Mutations in a minibinder against ribosome-recycling factor

The target, ribosome-recycling factor from the Parcubacteria group: MSVIDDHSAEFQQAVDHLKKELSSIRTGRAHTALVEGLQVEAYGTAQELKNLASITVSDPRTLRIEPWDASIVSAIEKAIQESDIGINPAVDGKVIRLAMPQMTEETRKELIKSIGRKVEEARIAVRNVRDQVKKEIERMEKAKELTEDDRFELVESLDKRVADVNKTIETLGKEKEQQVSTV

The starting binder, 71 residues long: MTPKEIKKYNRAIKSIIPEVEDAEFDAQSAFNLLEYRKDLESPEAQAEMAELEAEIAVYEARIAELEAMLQ

Here is the predicted structure of the unmutated complex.
Amino acid sequence: MSVIDDHSAEFQQAVDHLKKELSSIRTGRAHTALVEGLQVEAYGTAQELKNLASITVSDPRTLRIEPWDASIVSAIEKAIQESDIGINPAVDGKVIRLAMPQMTEETRKELIKSIGRKVEEARIAVRNVRDQVKKEIERMEKAKELTEDDRFELVESLDKRVADVNKTIETLGKEKEQQVSTV
Amino acid sequence: MTPKEIKKYNRAIKSIIPEVEDAEFDAQSAFNLLEYRKDLESPEAQAEMAELEAEIAVYEARIAELEAMLQ
Repeated sequence: MSVIDDHSAEFQQAVDHLKKELSSIRTGRAHTALVEGLQVEAYGTAQELKNLASITVSDPRTLRIEPWDASIVSAIEKAIQESDIGINPAVDGKVIRLAMPQMTEETRKELIKSIGRKVEEARIAVRNVRDQVKKEIERMEKAKELTEDDRFELVESLDKRVADVNKTIETLGKEKEQQVSTV
Repeated sequence: MTPKEIKKYNRAIKSIIPEVEDAEFDAQSAFNLLEYRKDLESPEAQAEMAELEAEIAVYEARIAELEAMLQ
């Protein structure tokens, strides 16, 4: 197992951290996870919304909530209004619709900047890991644990690993920017 | 050149490439951080971004030149 492989978890941590940071950026796209766990007071108990209603995406920015029982529509509406979702539900008979606010151009620009900052932070983290591995390679050569040929081969392998990780980071950022741009 | 001489020549070139890549990284990082500024649309910020883009292009061309020198 090479010194590069010994640091594989640190390279992956930079990627995983970026994925986590990007997942926290709301794009305005509707998906059911936004409300599935919402606590609703119904039938004398607090229950999760997913157990009380069909939750579907009717269009890219709209959730459709159809309670199994029409009698709890008001309870669901109230729970949404009291939540920190920040979206006012629209009720039409038995169906509750959540329309995600249309993103302003100013907000879109701010989200794209946030994505760029998080990508840059990930690139810096990868460079830090590379520097750690480079220092260990140099220490091993000075200690005669590696030949000069070994050092050059390891540095080349390290450069390839860094390029591959940076490409993943770039792809993650671009995909998130595309999500923000097309909503 | 002998195979030994080619190997030594190539290693000298490959030892330079990371120095240019580190300089490119610094310019790219400055460019990325500039994009986050509140006054990004000002003529001054746009001029600075253009200068950094040009600097990055020079480093990329230098890297390509060095890679083409490999035997």

The site is a helical, highly charged surface, and the binder lays its first helix along it. The binder's K7 and R11 form salt bridges with the target's D149, and R11 also rests on the target's F152. Midway, the binder's D22 and D26 pair with the target's R130 and R127 respectively, while its F25 lies against the target's R123, I124 and R127. Farther along, the binder's S29 and N32 hydrogen-bond to the target's E120, and its Y36 covers the target's K113, G116 and R117. Throughout, residues numbered above 100 belong to the target and the rest to the binder.

Every structure and outcome here is computed, and none is measured in an assay. Each mutant is made from and compared with the baseline, the best design up to that point.

1. Where does E35K stand relative to the starting design in binding the target? Prediction: ahead of it. In the first helix, E35 only grazes the target's K113, and the lysine replacing it makes no lasting contact, so the contacts do not explain the gain. E35K joins the baseline.

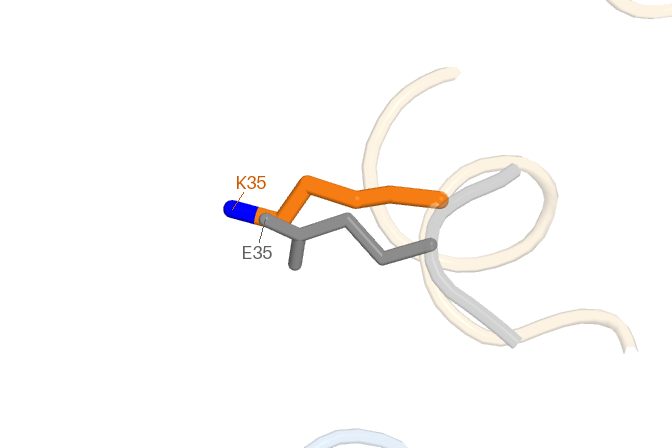
E35K, with no target residue near enough to draw; close-ups show the old side chain in gray, the new in orange and any target residues in blue. Only one of the repeated predictions is pictured each time, with dashes for its possible hydrogen bonds; some don't hold up in repeat predictions, and the text doesn't count them.

2. Does K14M+L40S affect how the binder binds the target? Prediction: it seems to, and binding improves greatly. In the first helix, K14 leans on the target's F152, whereas M14 has no steady partner. In the loop, L40 has no regular contact, but the small hydroxyl side chain of S40 hydrogen-bonds to the target's K113. That bond is a plausible cause, though neither mutation is tested alone. Both are carried forward.

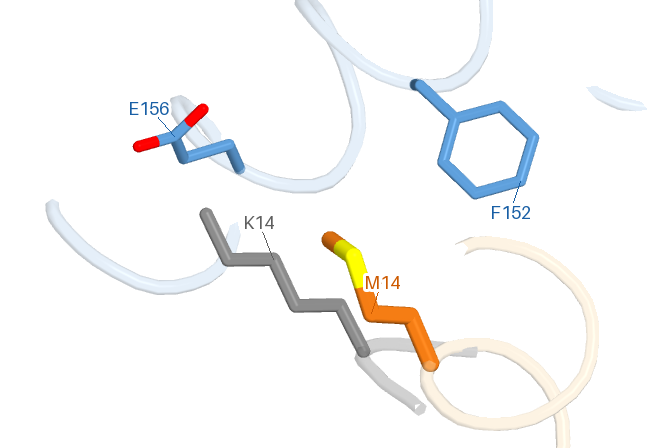
K14M beside the target's F152 and E156.

3. Could S40T cost the binder some of its grip? Prediction: yes, the grip loosens. The loop's hydrogen bond to the target's K113 dwindles to a glancing touch. Threonine keeps the hydroxyl, but its extra methyl group may make that hydroxyl harder to aim. S40 stays.

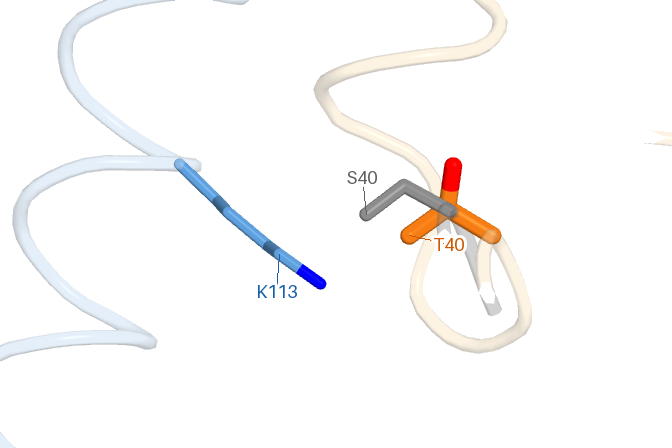
S40T beside the target's K113.

4. Would you tell me where R11Y stands against the baseline? Prediction: about level with it. Tyrosine trades the salt bridge to the target's D149 for a hydrogen bond, keeps the contact with F152 and also rests against E148. A ring tipped with a hydroxyl can apparently do both of arginine's jobs, packing and polar bonding. The baseline keeps R11.

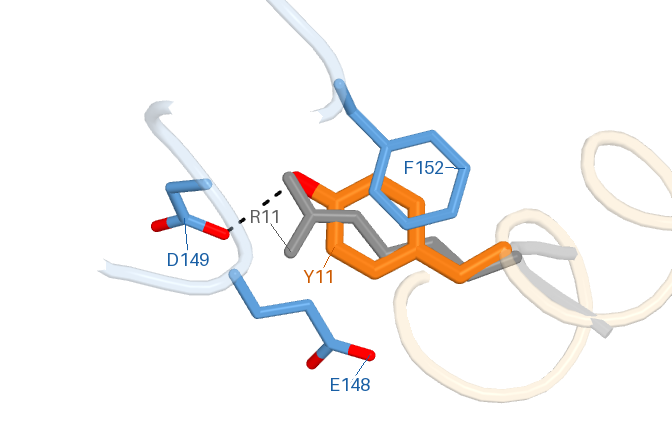
R11Y with the target's E148, D149 and F152.

5. Can you tell me whether F25D affects binding? Prediction: it seems to, and binding weakens sharply. In the baseline, the ring lies against the target's R123 and R127. Aspartate merely brushes R127, and the binder's D22 stops packing there too. A negative charge might look suited to arginines, but these seem to offer their hydrocarbon stems and flat faces as a surface to cover. F25 stays.

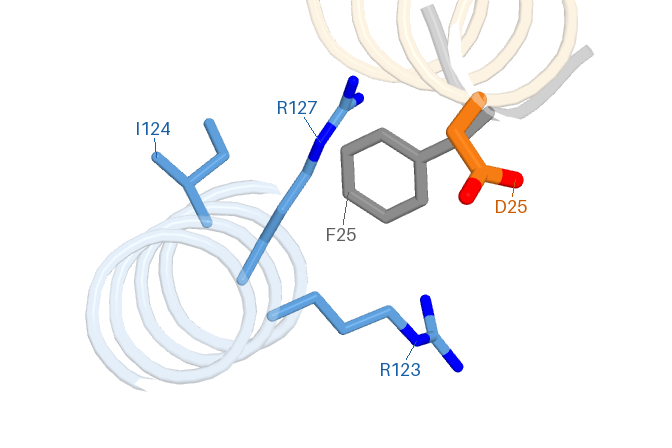
F25D with the target's R123, I124 and R127.

6. Might N32M+K35R cost the binder some of its hold? Prediction: yes, the hold slackens. Methionine still sits against the target's E120 but lacks the amide with which N32 hydrogen-bonds to it. Position 35 only skims the target's K113, whether lysine or arginine, and F25 gains a contact with I124. The lost bond is the likelier cause, although the two mutations are not separated. Neither is kept.

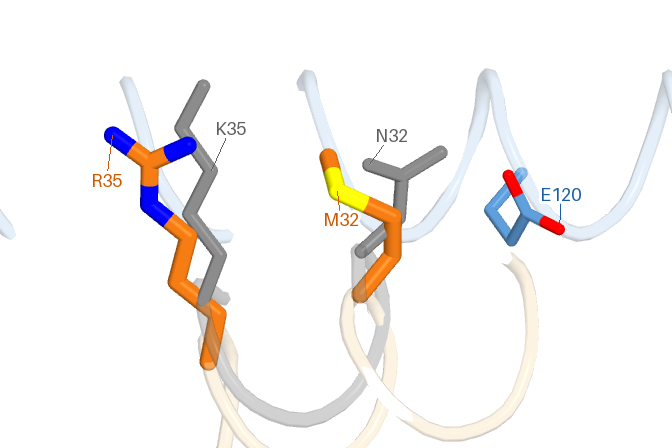
N32M+K35R with the target's E120.

7. How does K7I+D22L compare with the baseline in binding? Prediction: far behind it. Two salt bridges from the first helix disappear, K7 to the target's D149 and D22 to its R130, and R11 no longer packs against D149. Leucine still touches R127, and the binder's E19 picks up a bridge to K134, which seems too little to compensate. The loss cannot be assigned to either mutation alone, and both are dropped.

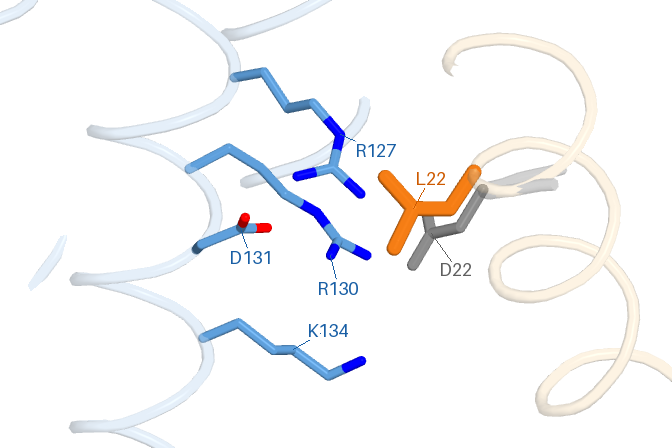
D22L with the target's R127, R130, D131 and K134.

8. Does F25I make a difference to binding? Prediction: apparently so, as binding becomes much weaker. Isoleucine keeps the contact with the target's R127 but loses R123. D22 gains a salt bridge and a backbone hydrogen bond with R127, while K7's bridge and R11's packing at D149 both go. Being hydrophobic seems insufficient here, perhaps because a branched chain cannot span what a flat ring does. F25 remains.

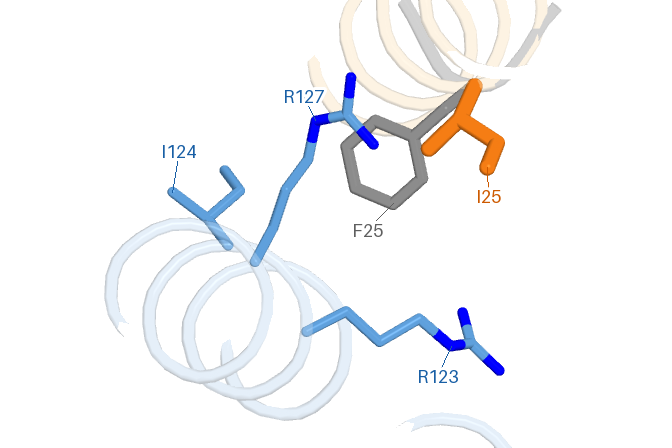
F25I with the target's R123, I124 and R127.

9. Could S29E loosen the binder's grip? Prediction: yes, by a large margin. S29 hydrogen-bonds to the target's E120, whereas glutamate brings a negative charge close to that same acid, so repulsion is the likely problem. E29 does reach I124, and D22 trades packing on R127 for a salt bridge, but the binder's L33 also loses touch with E120. S29 is retained.

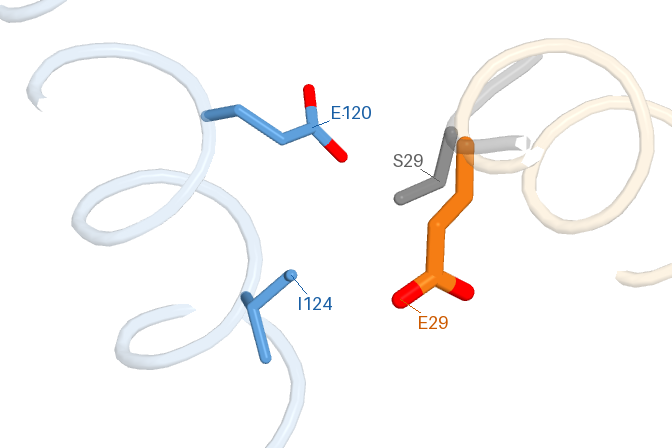
S29E with the target's E120 and I124.

10. Where does R11L+L33N stand relative to the baseline? Prediction: behind it. Leucine at 11 still rests on the target's F152 but has no polar group for D149. Farther along the same helix, N33 gives up the contact L33 makes with E120, while F25 gains one with I124. Either mutation could be responsible, and neither is kept.

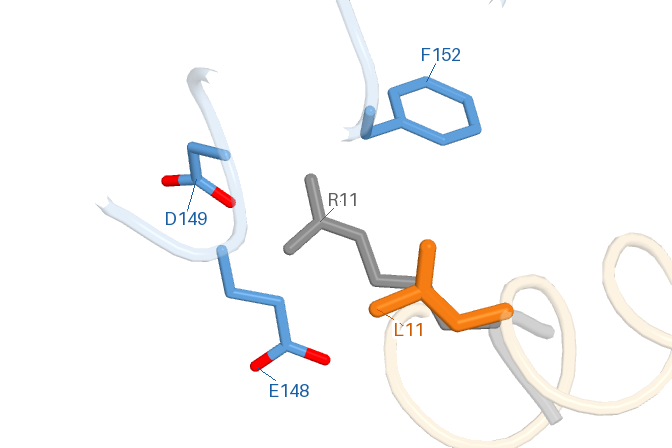
R11L with the target's E148, D149 and F152.

11. Can you tell me whether R11V+L33N changes binding? Prediction: it seems to, and binding weakens greatly. The complex cannot be modelled reliably, so the fate of the old contacts with the target's D149, F152 and E120 is unknown. This mutant differs from the previous one only at position 11, which suggests that valine serves worse than leucine there, perhaps because it is shorter and less suited to a helix. The baseline is unchanged.

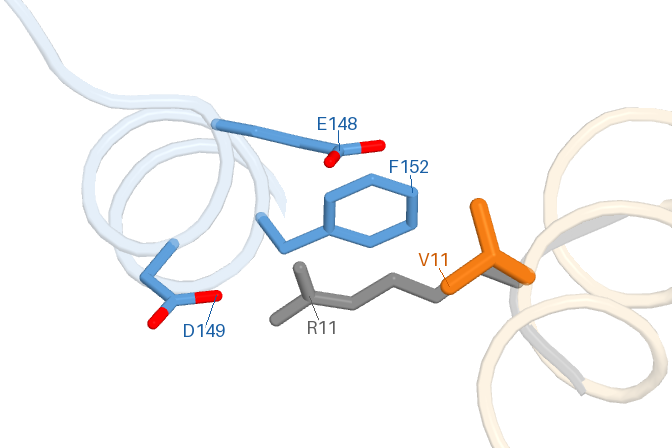
R11V laid onto the earlier design's pose, with the target's E148, D149 and F152.

12. Could R11Q+E53K cost the binder some grip? Prediction: yes, the grip loosens. Glutamine keeps none of R11's contacts with the target's D149 and F152. Position 53, in the second helix, has no lasting contact with either charge. Suspicion falls on R11Q, though this pair alone cannot settle the matter. Neither is carried forward.

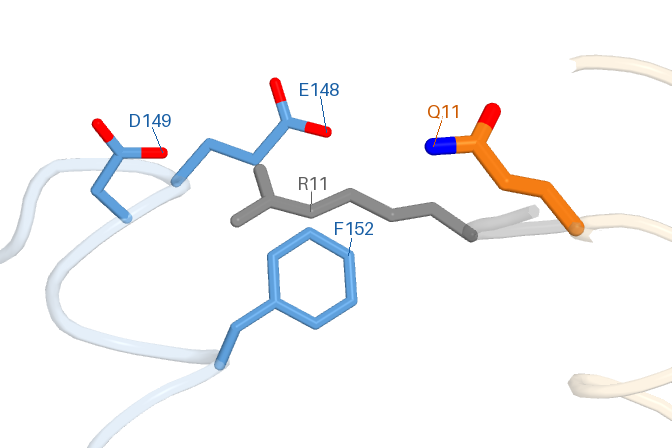
R11Q, from the paired mutant, with the target's E148, D149 and F152.

13. Where does R11Q by itself stand against the baseline? Prediction: behind it. Q11 only grazes the target's E148, leaving D149 and F152, so this mutation is enough to lower predicted binding without E53K. Glutamine is polar, but it probably lacks the reach and packing surface of arginine or tyrosine. R11 stays.

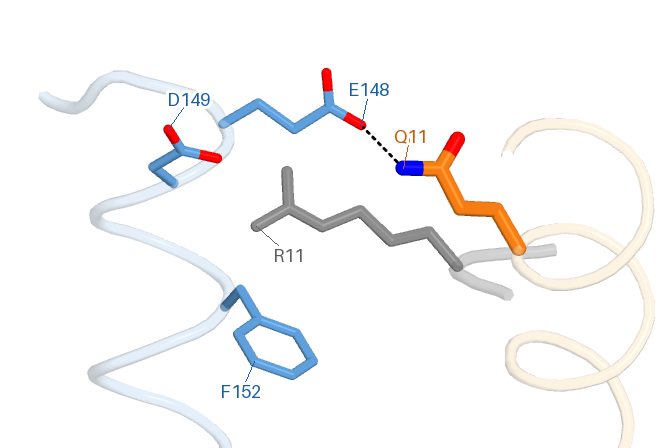
R11Q with the target's E148, D149 and F152.

14. Does F25Y+Y36N affect how the binder binds? Prediction: it seems to, and binding weakens. Y25 preserves the ring's contacts with the target's R123 and R127. N36 keeps G116 and R117, including the backbone hydrogen bond to R117, but no longer reaches K113. Elsewhere, D22 gains bonds to R127, while K7's bridge and R11's packing at D149 are lost. The smaller side chain at 36 may be the cause, but it is not tested alone. Both mutations are dropped.

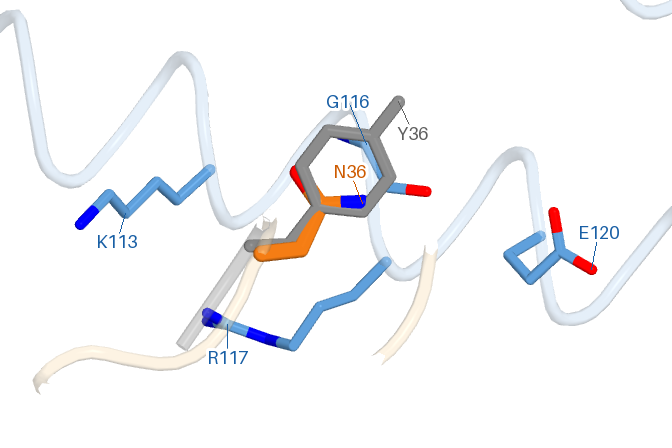
Y36N with the target's K113, G116, R117 and E120.

15. Might L33K cost the binder some of its hold? Prediction: no, the hold tightens. L33 lies against the target's E120, whereas lysine just brushes I124, so direct contacts do not explain the gain. A positive charge near E120 may help, though no salt bridge appears. L33K joins the baseline.

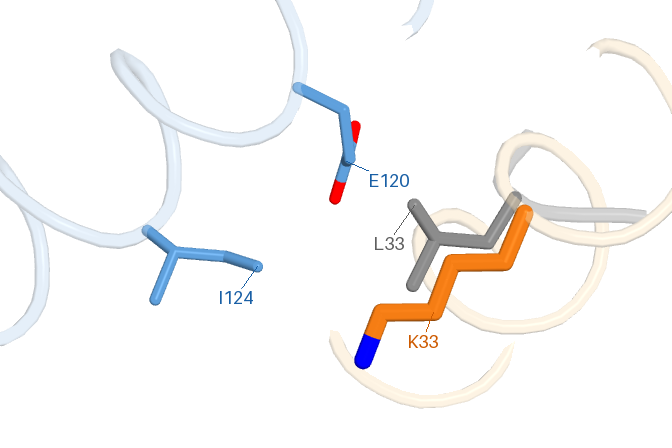
L33K with the target's E120 and I124.

16. Would you tell me where F25V+K38T stands against this baseline? Prediction: far behind it. Beforehand, F25 covers the target's R123, I124 and R127, while K38 in the loop rests on E110 and makes a backbone hydrogen bond with K113. The mutant has no trustworthy placement from which to read new contacts. Harm from losing the ring would fit F25D and F25I, but K38T may contribute. Neither is kept.

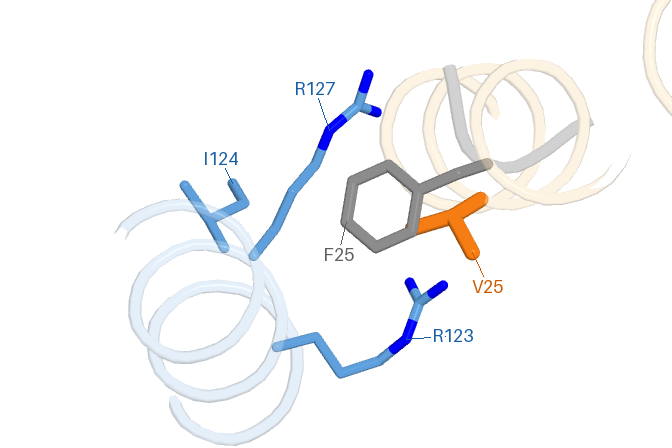
F25V laid onto the earlier design's pose, with the target's R123, I124 and R127.

The best design of the series is mutant 15, which carries K14M+L33K+E35K+L40S. Its interface is modelled with confidence, and it is predicted to bind far better than the start.

Its sequence: MTPKEIKKYNRAIMSIIPEVEDAEFDAQSAFNKLKYRKDSESPEAQAEMAELEAEIAVYEARIAELEAMLQ

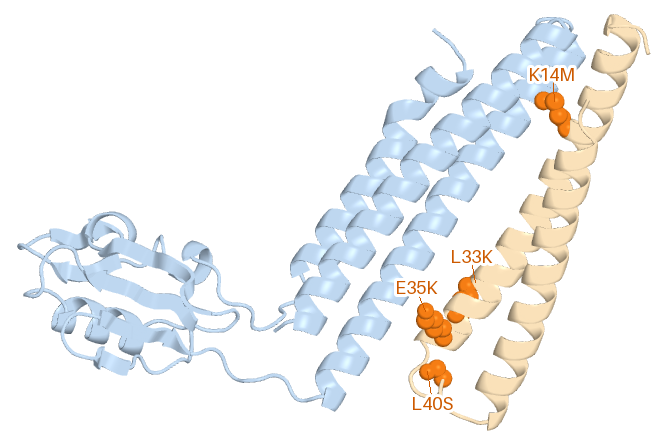
The whole final complex, with the target in pale blue, the binder in pale orange and the side chains that differ from the start as orange spheres.

What, then, does this target want from a binder? The predictions favor a helix with an aromatic ring at position 25, spread over the target's R123, I124 and R127. They favor a long side chain at 11, arginine or tyrosine, that both bonds to D149 and rests on F152, and small hydrogen-bond donors at 29 and 32 facing E120. Charged partners at 7 and 22 and tyrosine at 36 also look useful, although their evidence, like that for N32, comes from paired mutations. In the loop they prefer serine at 40, bonded to the target's K113, and they favor lysine at 33 and 35 for reasons the contacts leave open.

The predictions argue against aspartate or a branched aliphatic side chain at 25, an acid at 29 beside E120, glutamine or valine at 11, and threonine at 40.